# Editing a nanobody against an aminomethyltransferase folate-binding domain

The target was an aminomethyltransferase folate-binding domain-containing protein from Rhodanobacteraceae.

Target sequence: MSPTAPTLPAETLVIEGPDAAQFMHGQFTSPVLALSVGSWQFSAWLDATGRVRALFHLARLADQRWVLLLRGGQAGDLKNELSRFVFRARVELLVQPVGLLTAGPAMALHATEEAEGILHVGCGDHSIVIAAEAPGDDLRAMQIREGWPWLPAGAIGQYNAASLGLHHLGAVALDKGCYPGQEIVARLHYRGGNKRRLCRVMLSQAVAPDTRLKRVGDGAELHLLDAVGGDSGVTGLAVAHEDWLIASQDSHDALLTCGARARIVESWGE

Starting nanobody, numbered sequentially along the chain: QVQLVESGGGLVQAGGSLRLSCAASGSIPSNNIMGWYRQAPGKQRELVAAITSKGTTQYADSVKGRFTLSRDNAKNTVYLQMNSLKPEDTAVYYCNVQRFTLYWGQGTQVTVSS

Predicted structure:
Amino acid sequence: MSPTAPTLPAETLVIEGPDAAQFMHGQFTSPVLALSVGSWQFSAWLDATGRVRALFHLARLADQRWVLLLRGGQAGDLKNELSRFVFRARVELLVQPVGLLTAGPAMALHATEEAEGILHVGCGDHSIVIAAEAPGDDLRAMQIREGWPWLPAGAIGQYNAASLGLHHLGAVALDKGCYPGQEIVARLHYRGGNKRRLCRVMLSQAVAPDTRLKRVGDGAELHLLDAVGGDSGVTGLAVAHEDWLIASQDSHDALLTCGARARIVESWGE
Amino acid sequence: QVQLVESGGGLVQAGGSLRLSCAASGSIPSNNIMGWYRQAPGKQRELVAAITSKGTTQYADSVKGRFTLSRDNAKNTVYLQMNSLKPEDTAVYYCNVQRFTLYWGQGTQVTVSS
């Protein structure tokens, strides 16, 4: 029996130094200064127009050492882009060797620890484990069920926080100091107008992640971020145009121009 | 906890070769990754190469095809064979073990003259 899904690469960046907390607090969307050693939070880095450049678990392993576990993209790219904003801050950005993500035993949500050279990230009824070698497992299916997206290359820099469900993740705070793109985050939070939502979808057949799918009839778009096969068909996370969410959500299957059928099972980010 | 002893740096002409080694001792995790970072003047440290306990290697694009990393698990020692050296390879080379608890050697200078 083949693995349910291929093992994901663990792209990680260590940020370390006496100025690291303040530097990250000014750049990232979450309340970095409030994060305790032994805990993690979802966080993101936005451009000035509010588009998500990176989504990650931000884990604090020591007073001056954090690890970013990227949910898509490459740690080298993040380091190169982020380095432009370091200036005189006493921080070091260290790309780590790529590992493999696998599922581990239950561990309290937002807990994290390093044991025997392995980083553990608590997800409640399971954990994310970063290992050098791992077979495929159910991790992606578990993450899709939770509504936790992995961003393919075509999604990076393309969507605002609301479209990618970052509020559902608790990745974005409005009651902290300034960070890039905050004006857009605040506007969408208080005034609405976001035309896209993170959705969990069912598909009648396998479709490659990072595929932009269109509904027959009106052309309403789904951008498939991740997908896995299972007993009940293909399940995935997608960014859906708002037209997918109007009135007809109870239709079982909509035909796509590629010939597959899709339905929305769950959505986030009203 | 973990001690790292590096050797093999020095001065070499462009096109030349050097072989770095790093011996690790102490409380080394069974699922470790050993490797090399380098830091040129005025730059942040960058990953050069890493190798798992099972021998799987990764290389920075700038060194692929020129550098070869190997390890001897019995001695917990890694070797970085650096061939076709270029002036831009000039840096302090740091041995590292574990990716999240950062144990560093003292660094060994590699200078490549043109």

All structures, and all judgments of whether binding rose, fell or held, were computed rather than measured.

## 1. Phe100 to Arg

The binder's Phe100, in CDR3, packed against the target's Thr12, Val67, Glu114, Leu119 and Ile130, and its backbone hydrogen-bonded to Arg65. With Arg in its place, the predicted hold on the target loosened greatly. The candidate had no reliable pose, and the starting design remained the baseline. This largely nonpolar patch probably suited an aromatic ring better than a charged side chain.

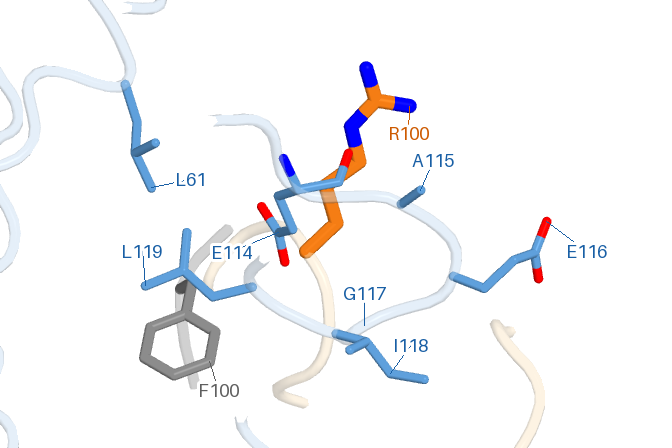
Phe100 to Arg, overlaid on the earlier pose near target Glu114 and Leu119, with the old side chain gray, the new one orange and target residues blue. The close-ups each come from a single predicted structure, whose polar contacts are dashed; the description keeps to bonds found in a majority of the models.

## 2. Phe100 to Leu and Leu102 to Ser

This candidate replaced the same ring along with the binder's Leu102, which only grazed the target's Val14, Glu16, Arg65, Leu94 and Gln96. Per the model, binding fell far below the baseline. No convincing pose emerged, and both edits were dropped. Leu may have filled the ring's space poorly, but Ser102 could also have been responsible.

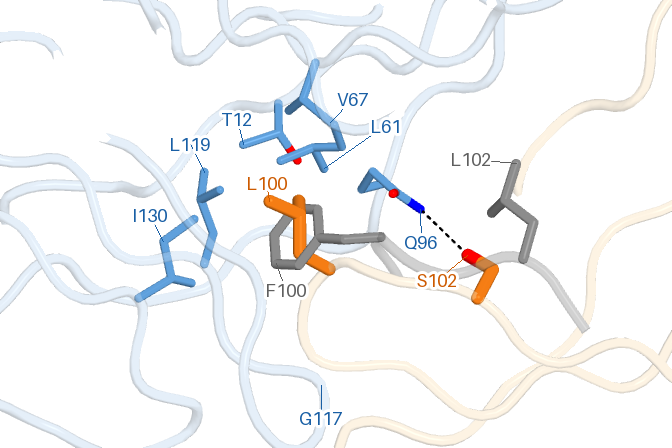
Phe100 to Leu and Leu102 to Ser, with target Val67, Gln96, Leu119 and Ile130.

## 3. Thr101 to Arg

The binder's Thr101, in CDR3, hydrogen-bonded to the target's Glu114 through both backbone and side chain. Introducing Arg left predicted binding about the same. Arg101 packed against Glu114 and formed a salt bridge, perhaps merely compensating for the lost hydrogen bonds. The baseline kept Thr.

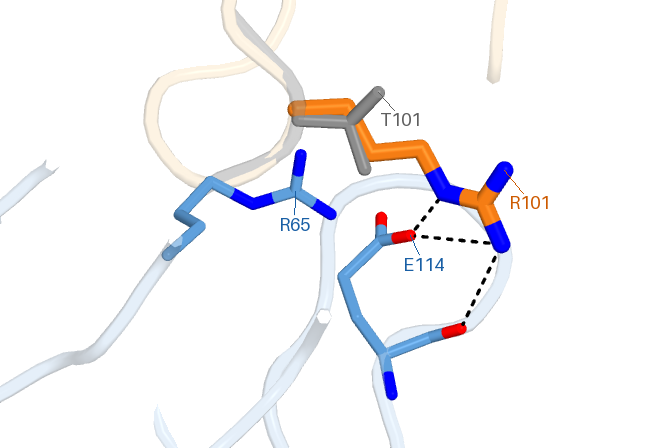
Thr101 to Arg, with target Arg65 and Glu114.

## 4. Ile33 to Leu and Thr52 to Gln

The binder's Ile33, in CDR1, rested on the target's Pro97 and Ala132, while Thr52, in CDR2, hydrogen-bonded to Glu133. The bottom line for the pair was much poorer predicted binding. The complex could not be placed with confidence, and neither edit was kept. Both old residues branch close to the backbone, a shape that may have suited these target loops, but their effects could not be separated.

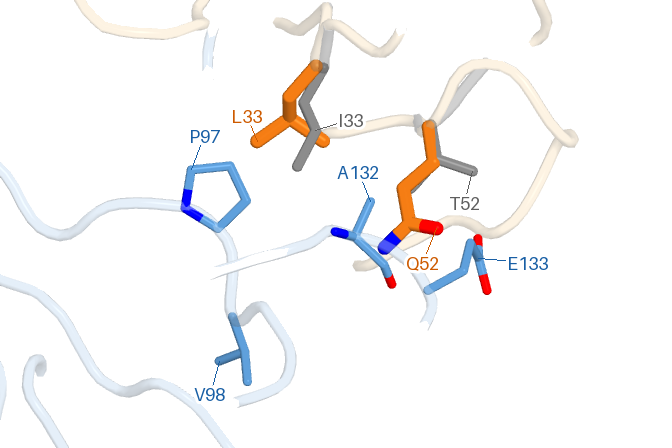
Ile33 to Leu and Thr52 to Gln, overlaid on the earlier pose near target Pro97, Ala132 and Glu133.

## 5. Ser53 to Ile

This candidate changed the binder's Ser53, a CDR2 residue with no consistent target contact. Modelled binding was enhanced, and Ile53 entered the baseline. It only brushed the target's Glu133. Elsewhere, the backbone of the binder's Ser30 gained a hydrogen bond to Glu116, while that of Thr101 lost its bond to Glu114. These contacts did not clearly explain the gain.

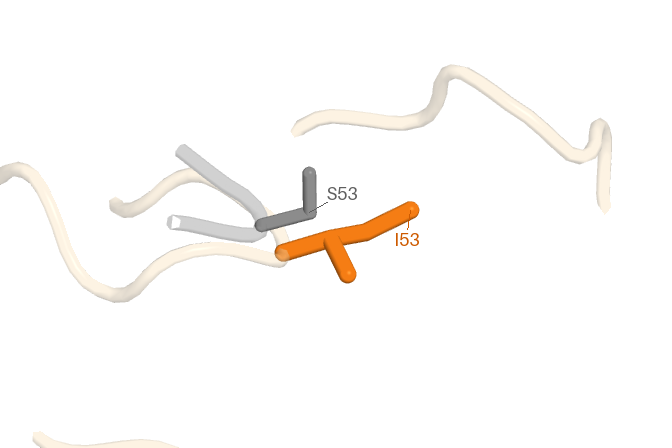
Ser53 to Ile, with no target residue close enough to be drawn.

## 6. Thr52 to Tyr

The binder's Thr52 packed against and hydrogen-bonded to the target's Glu133. With Tyr present, the predicted grip held steady. Tyr52 lay against Ala132 and Glu133 and bonded to the Val98 backbone instead, while the binder's Leu102 gained contact with Leu94. The position evidently had room for a ring, so bulk at 52 alone was unlikely to explain candidate 4. Thr stayed.

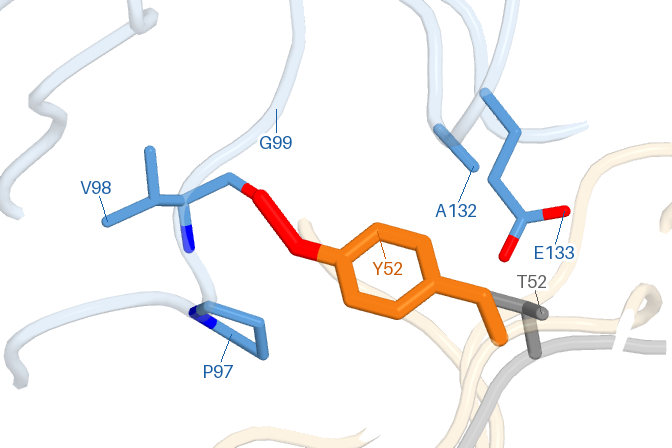
Thr52 to Tyr, with target Val98, Ala132 and Glu133.

## 7. Ser30 to Ile

In CDR1, the backbone of the binder's Ser30 hydrogen-bonded to the target's Glu116. Per the model, Ile here moved binding neither up nor down. Ile30 made only glancing contact with Glu116, suggesting that the bond contributed little. The edit was not kept.

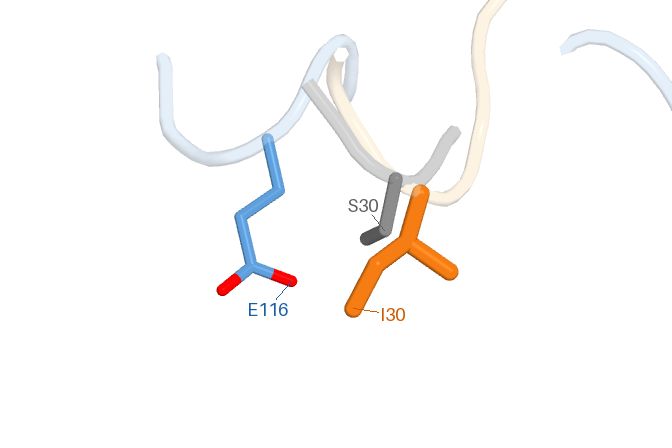
Ser30 to Ile, with target Glu116.

## 8. Ser30 to Gly

The same binder serine, bonded through its backbone to the target's Glu116, now lost its side chain. Introducing Gly left computed binding intact. The bond survived, as it needed only backbone atoms. The position appeared tolerant of both large and small residues, and the baseline kept Ser.

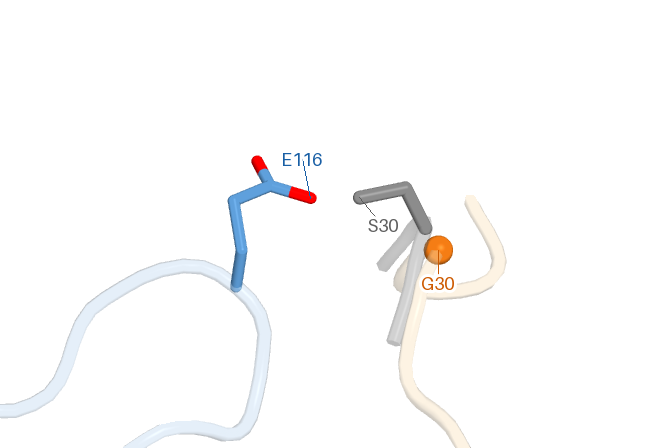
Ser30 to Gly, with target Glu116.

## 9. Phe100 to His

A smaller, polar ring replaced the binder's Phe100, which sat against the target's Thr12, Val67, Glu114, Leu119 and Ile130. The verdict was far poorer predicted binding. His100 lost that packing and the backbone bond to Arg65, merely skimming Gly117. Together with the Arg and Leu candidates, this suggested that the patch needed both size and nonpolar character. Phe was retained.

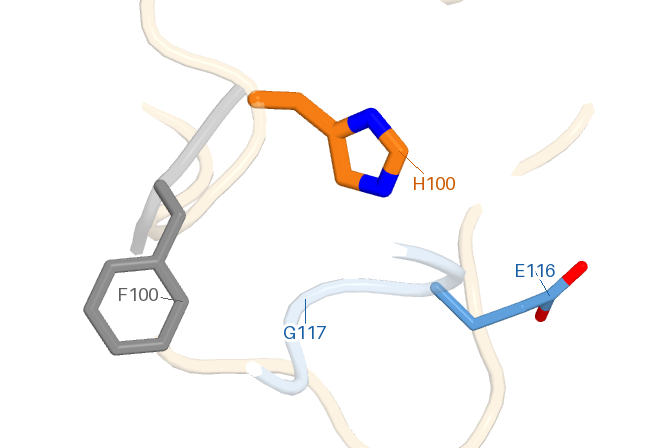
Phe100 to His, with the old binder overlaid on the new pose near target Glu116 and Gly117.

## 10. Gln98 to Gly

This edit removed the side chain of the binder's Gln98, a CDR3 residue hydrogen-bonded to the target's Glu114. Predicted binding improved, and Gly98 joined the baseline. It made no lasting target contact itself, but the binder's Thr101 regained its backbone bond to Glu114, and Leu102 packed against Gln96. Glycine's small size and flexibility may have let CDR3 settle more favorably.

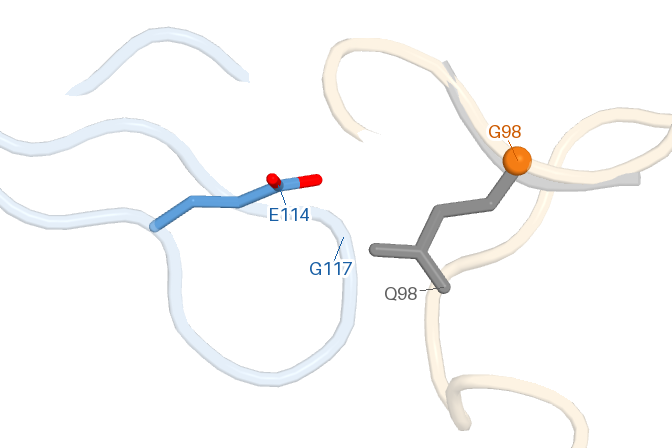
Gln98 to Gly, with target Glu114 and Gly117.

## 11. Thr56 to Arg and Arg99 to Met

The binder's Thr56, in CDR2, scarcely reached the target's Glu133, while Arg99, in CDR3, hydrogen-bonded to the Pro97 backbone. With both edits present, the modelled hold tightened, and both were carried forward. Arg56 formed a salt bridge with Glu133 and bonded to the Ala132 backbone, while Met99 packed on Ala132. The binder's Phe100 traded contact with Thr12 for Ile118. A long cation suited the acidic residue and a nonpolar chain suited the alanine, but neither edit could be credited alone.

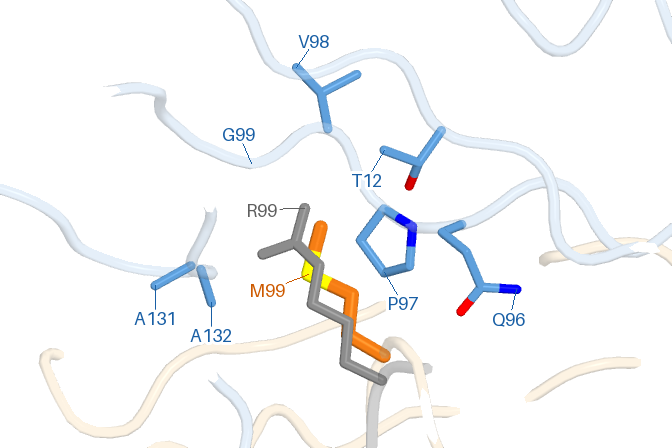
Arg99 to Met, with target Gln96, Pro97 and Ala132.

## 12. Met99 to Phe

The binder's Met99 rested on the target's Ala132. Per the model, replacing it with Phe left binding level with the baseline. Phe99 spread across Gln96, Gly99, Gly117 and Ala131. The binder's Arg56 and the Phe100 backbone gained hydrogen bonds, but Tyr37 lost its bond to the target's Gln96, and Leu102 left Val14. Gains and losses may have cancelled, and Met stayed.

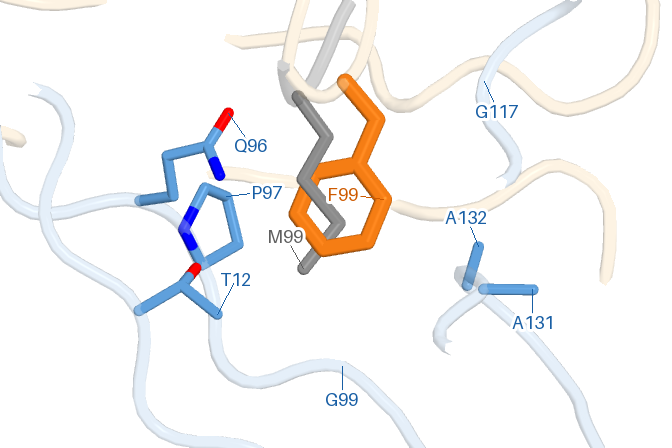
Met99 to Phe, with target Gln96, Gly99, Gly117, Ala131 and Ala132.

## 13. Asn31 to Asp

The binder's Asn31, in CDR1, hydrogen-bonded to the backbone of the target's Glu116 and packed on Ile118. Introducing Asp left predicted binding essentially unchanged. Asp31 instead packed on Ala132 and bonded to its backbone. The binder's Pro29 and Ser30 lost Glu116, and Ile33 lost Ala132, while Arg56 and Met99 gained contacts. Charge repulsion may have pushed CDR1 away from Glu116, with the new contacts compensating. Asn was kept.

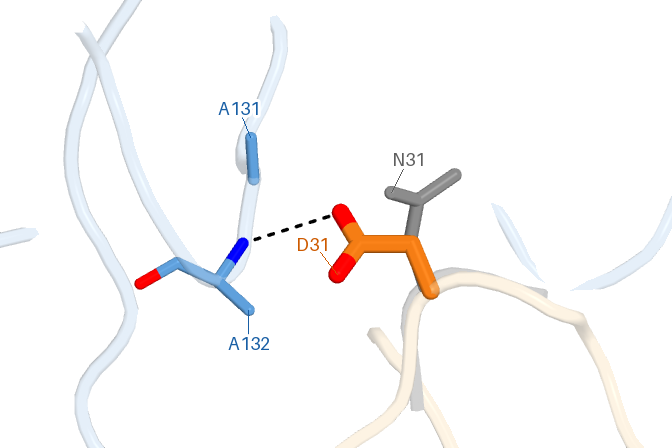
Asn31 to Asp, with the old binder overlaid on the new pose near target Ala131 and Ala132.

## 14. Lys54 to His

The binder's Lys54, in CDR2, packed against the target's Glu133 and hydrogen-bonded to it through its backbone. On balance, His gave poorer predicted binding. His54 still touched and hydrogen-bonded to Glu133, and the binder's Phe100 regained Thr12, so the contacts offered little explanation. Losing a positive charge near the glutamate may have mattered, since His is mostly neutral. Lys remained.

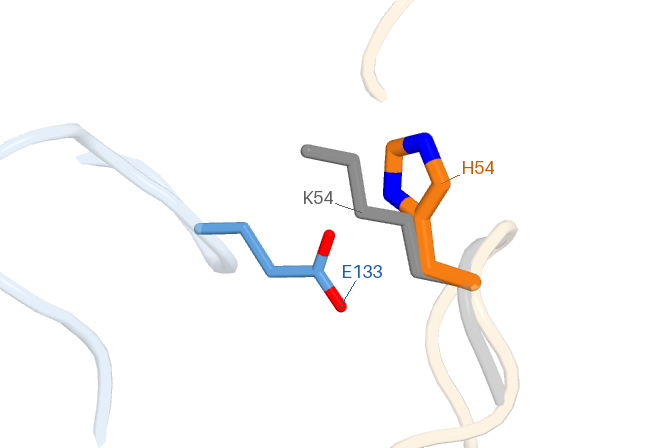
Lys54 to His, with target Glu133.

## 15. Thr101 to Gln

By now the binder's Thr101 hydrogen-bonded to the target's Arg65 and Glu114 and packed on Arg65. Computed binding was largely unaffected by Gln. Gln101 kept only the packing, and the binder's Leu102 lost Val14, while Arg45 and Phe100 gained contacts. As with Arg101, the threonine's hydrogen bonds appeared replaceable. The baseline was unchanged.

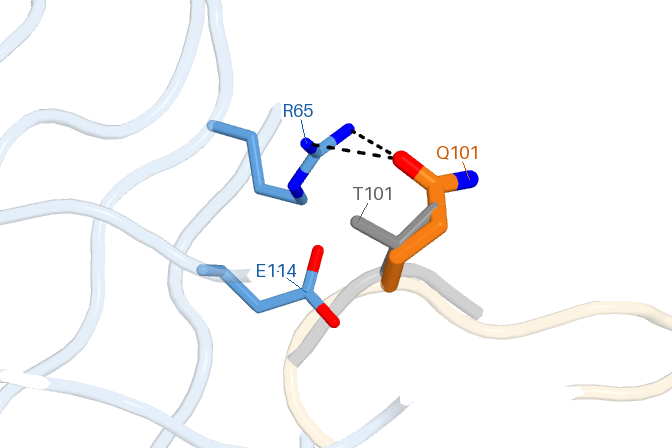
Thr101 to Gln, with target Arg65 and Glu114.

## 16. Gln58 to Asn and Met99 to Arg

The binder's Gln58, in CDR2, packed on the target's Pro97 and Val98 and bonded to the Val98 backbone, while Met99 touched Ala132. With both replaced, the predicted hold loosened, and the pair was discarded. The shorter Asn58 kept the bond and Pro97 but lost its Val98 packing. Arg99 left Ala132, touching Gly117 and bonding to the Pro97 backbone. The binder's Phe100 swapped Ile118 for Thr12 and gained a backbone bond to Glu114, while Leu102 lost Val14. Reduced nonpolar packing was a plausible cause, though either edit could have been responsible.

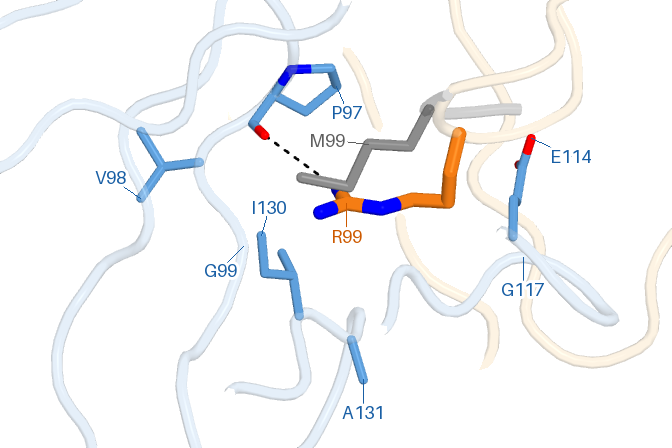
Met99 to Arg, with target Pro97, Val98 and Gly117.

## The resulting design

The best design was candidate 11, carrying Ser53 to Ile, Thr56 to Arg, Gln98 to Gly and Arg99 to Met. It had a confidently modelled interface and was predicted to bind far better than the start.

Final sequence: QVQLVESGGGLVQAGGSLRLSCAASGSIPSNNIMGWYRQAPGKQRELVAAITIKGRTQYADSVKGRFTLSRDNAKNTVYLQMNSLKPEDTAVYYCNVGMFTLYWGQGTQVTVSS

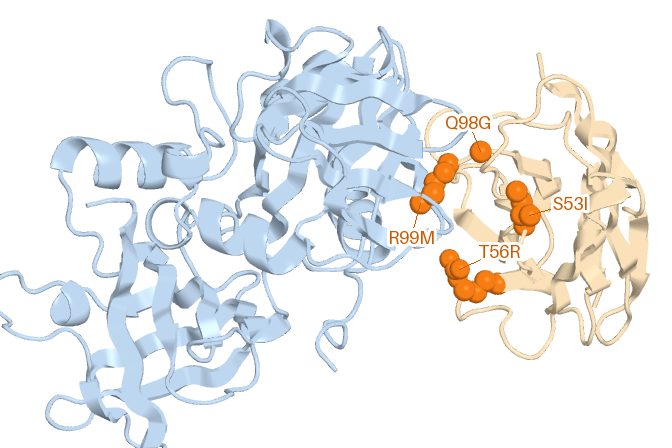
The whole final complex, with the target pale blue, the binder pale orange and the side chains that differ from the start as orange spheres.

## What the predictions favored

Above all, the predictions favored a large, nonpolar ring at binder position 100, against the target's Val67, Ile118, Leu119 and Ile130. Nearby they favored Gly at 98 and a nonpolar residue at 99, where Met and Phe did about equally well. Around the target's Glu133 they favored Lys54 and Arg56, although Arg56 was only introduced together with Met99. Ile at 53 also helped, for unclear reasons.

The binder's Ile33 and Gln58 covered the target's Pro97 loop and seemed worth retaining, though each was edited only in a pair. Framework residues Tyr37, Gln44, Arg45, Leu47 and Trp104 contacted the target from Val91 to Pro97, and at Lys79, but went untested. Binder positions 30, 31, 52 and 101 accepted the single edits tried without gain.

The predictions argued against Arg or His at 100, His at 54, and the pairs Leu100 with Ser102, Leu33 with Gln52, and Asn58 with Arg99.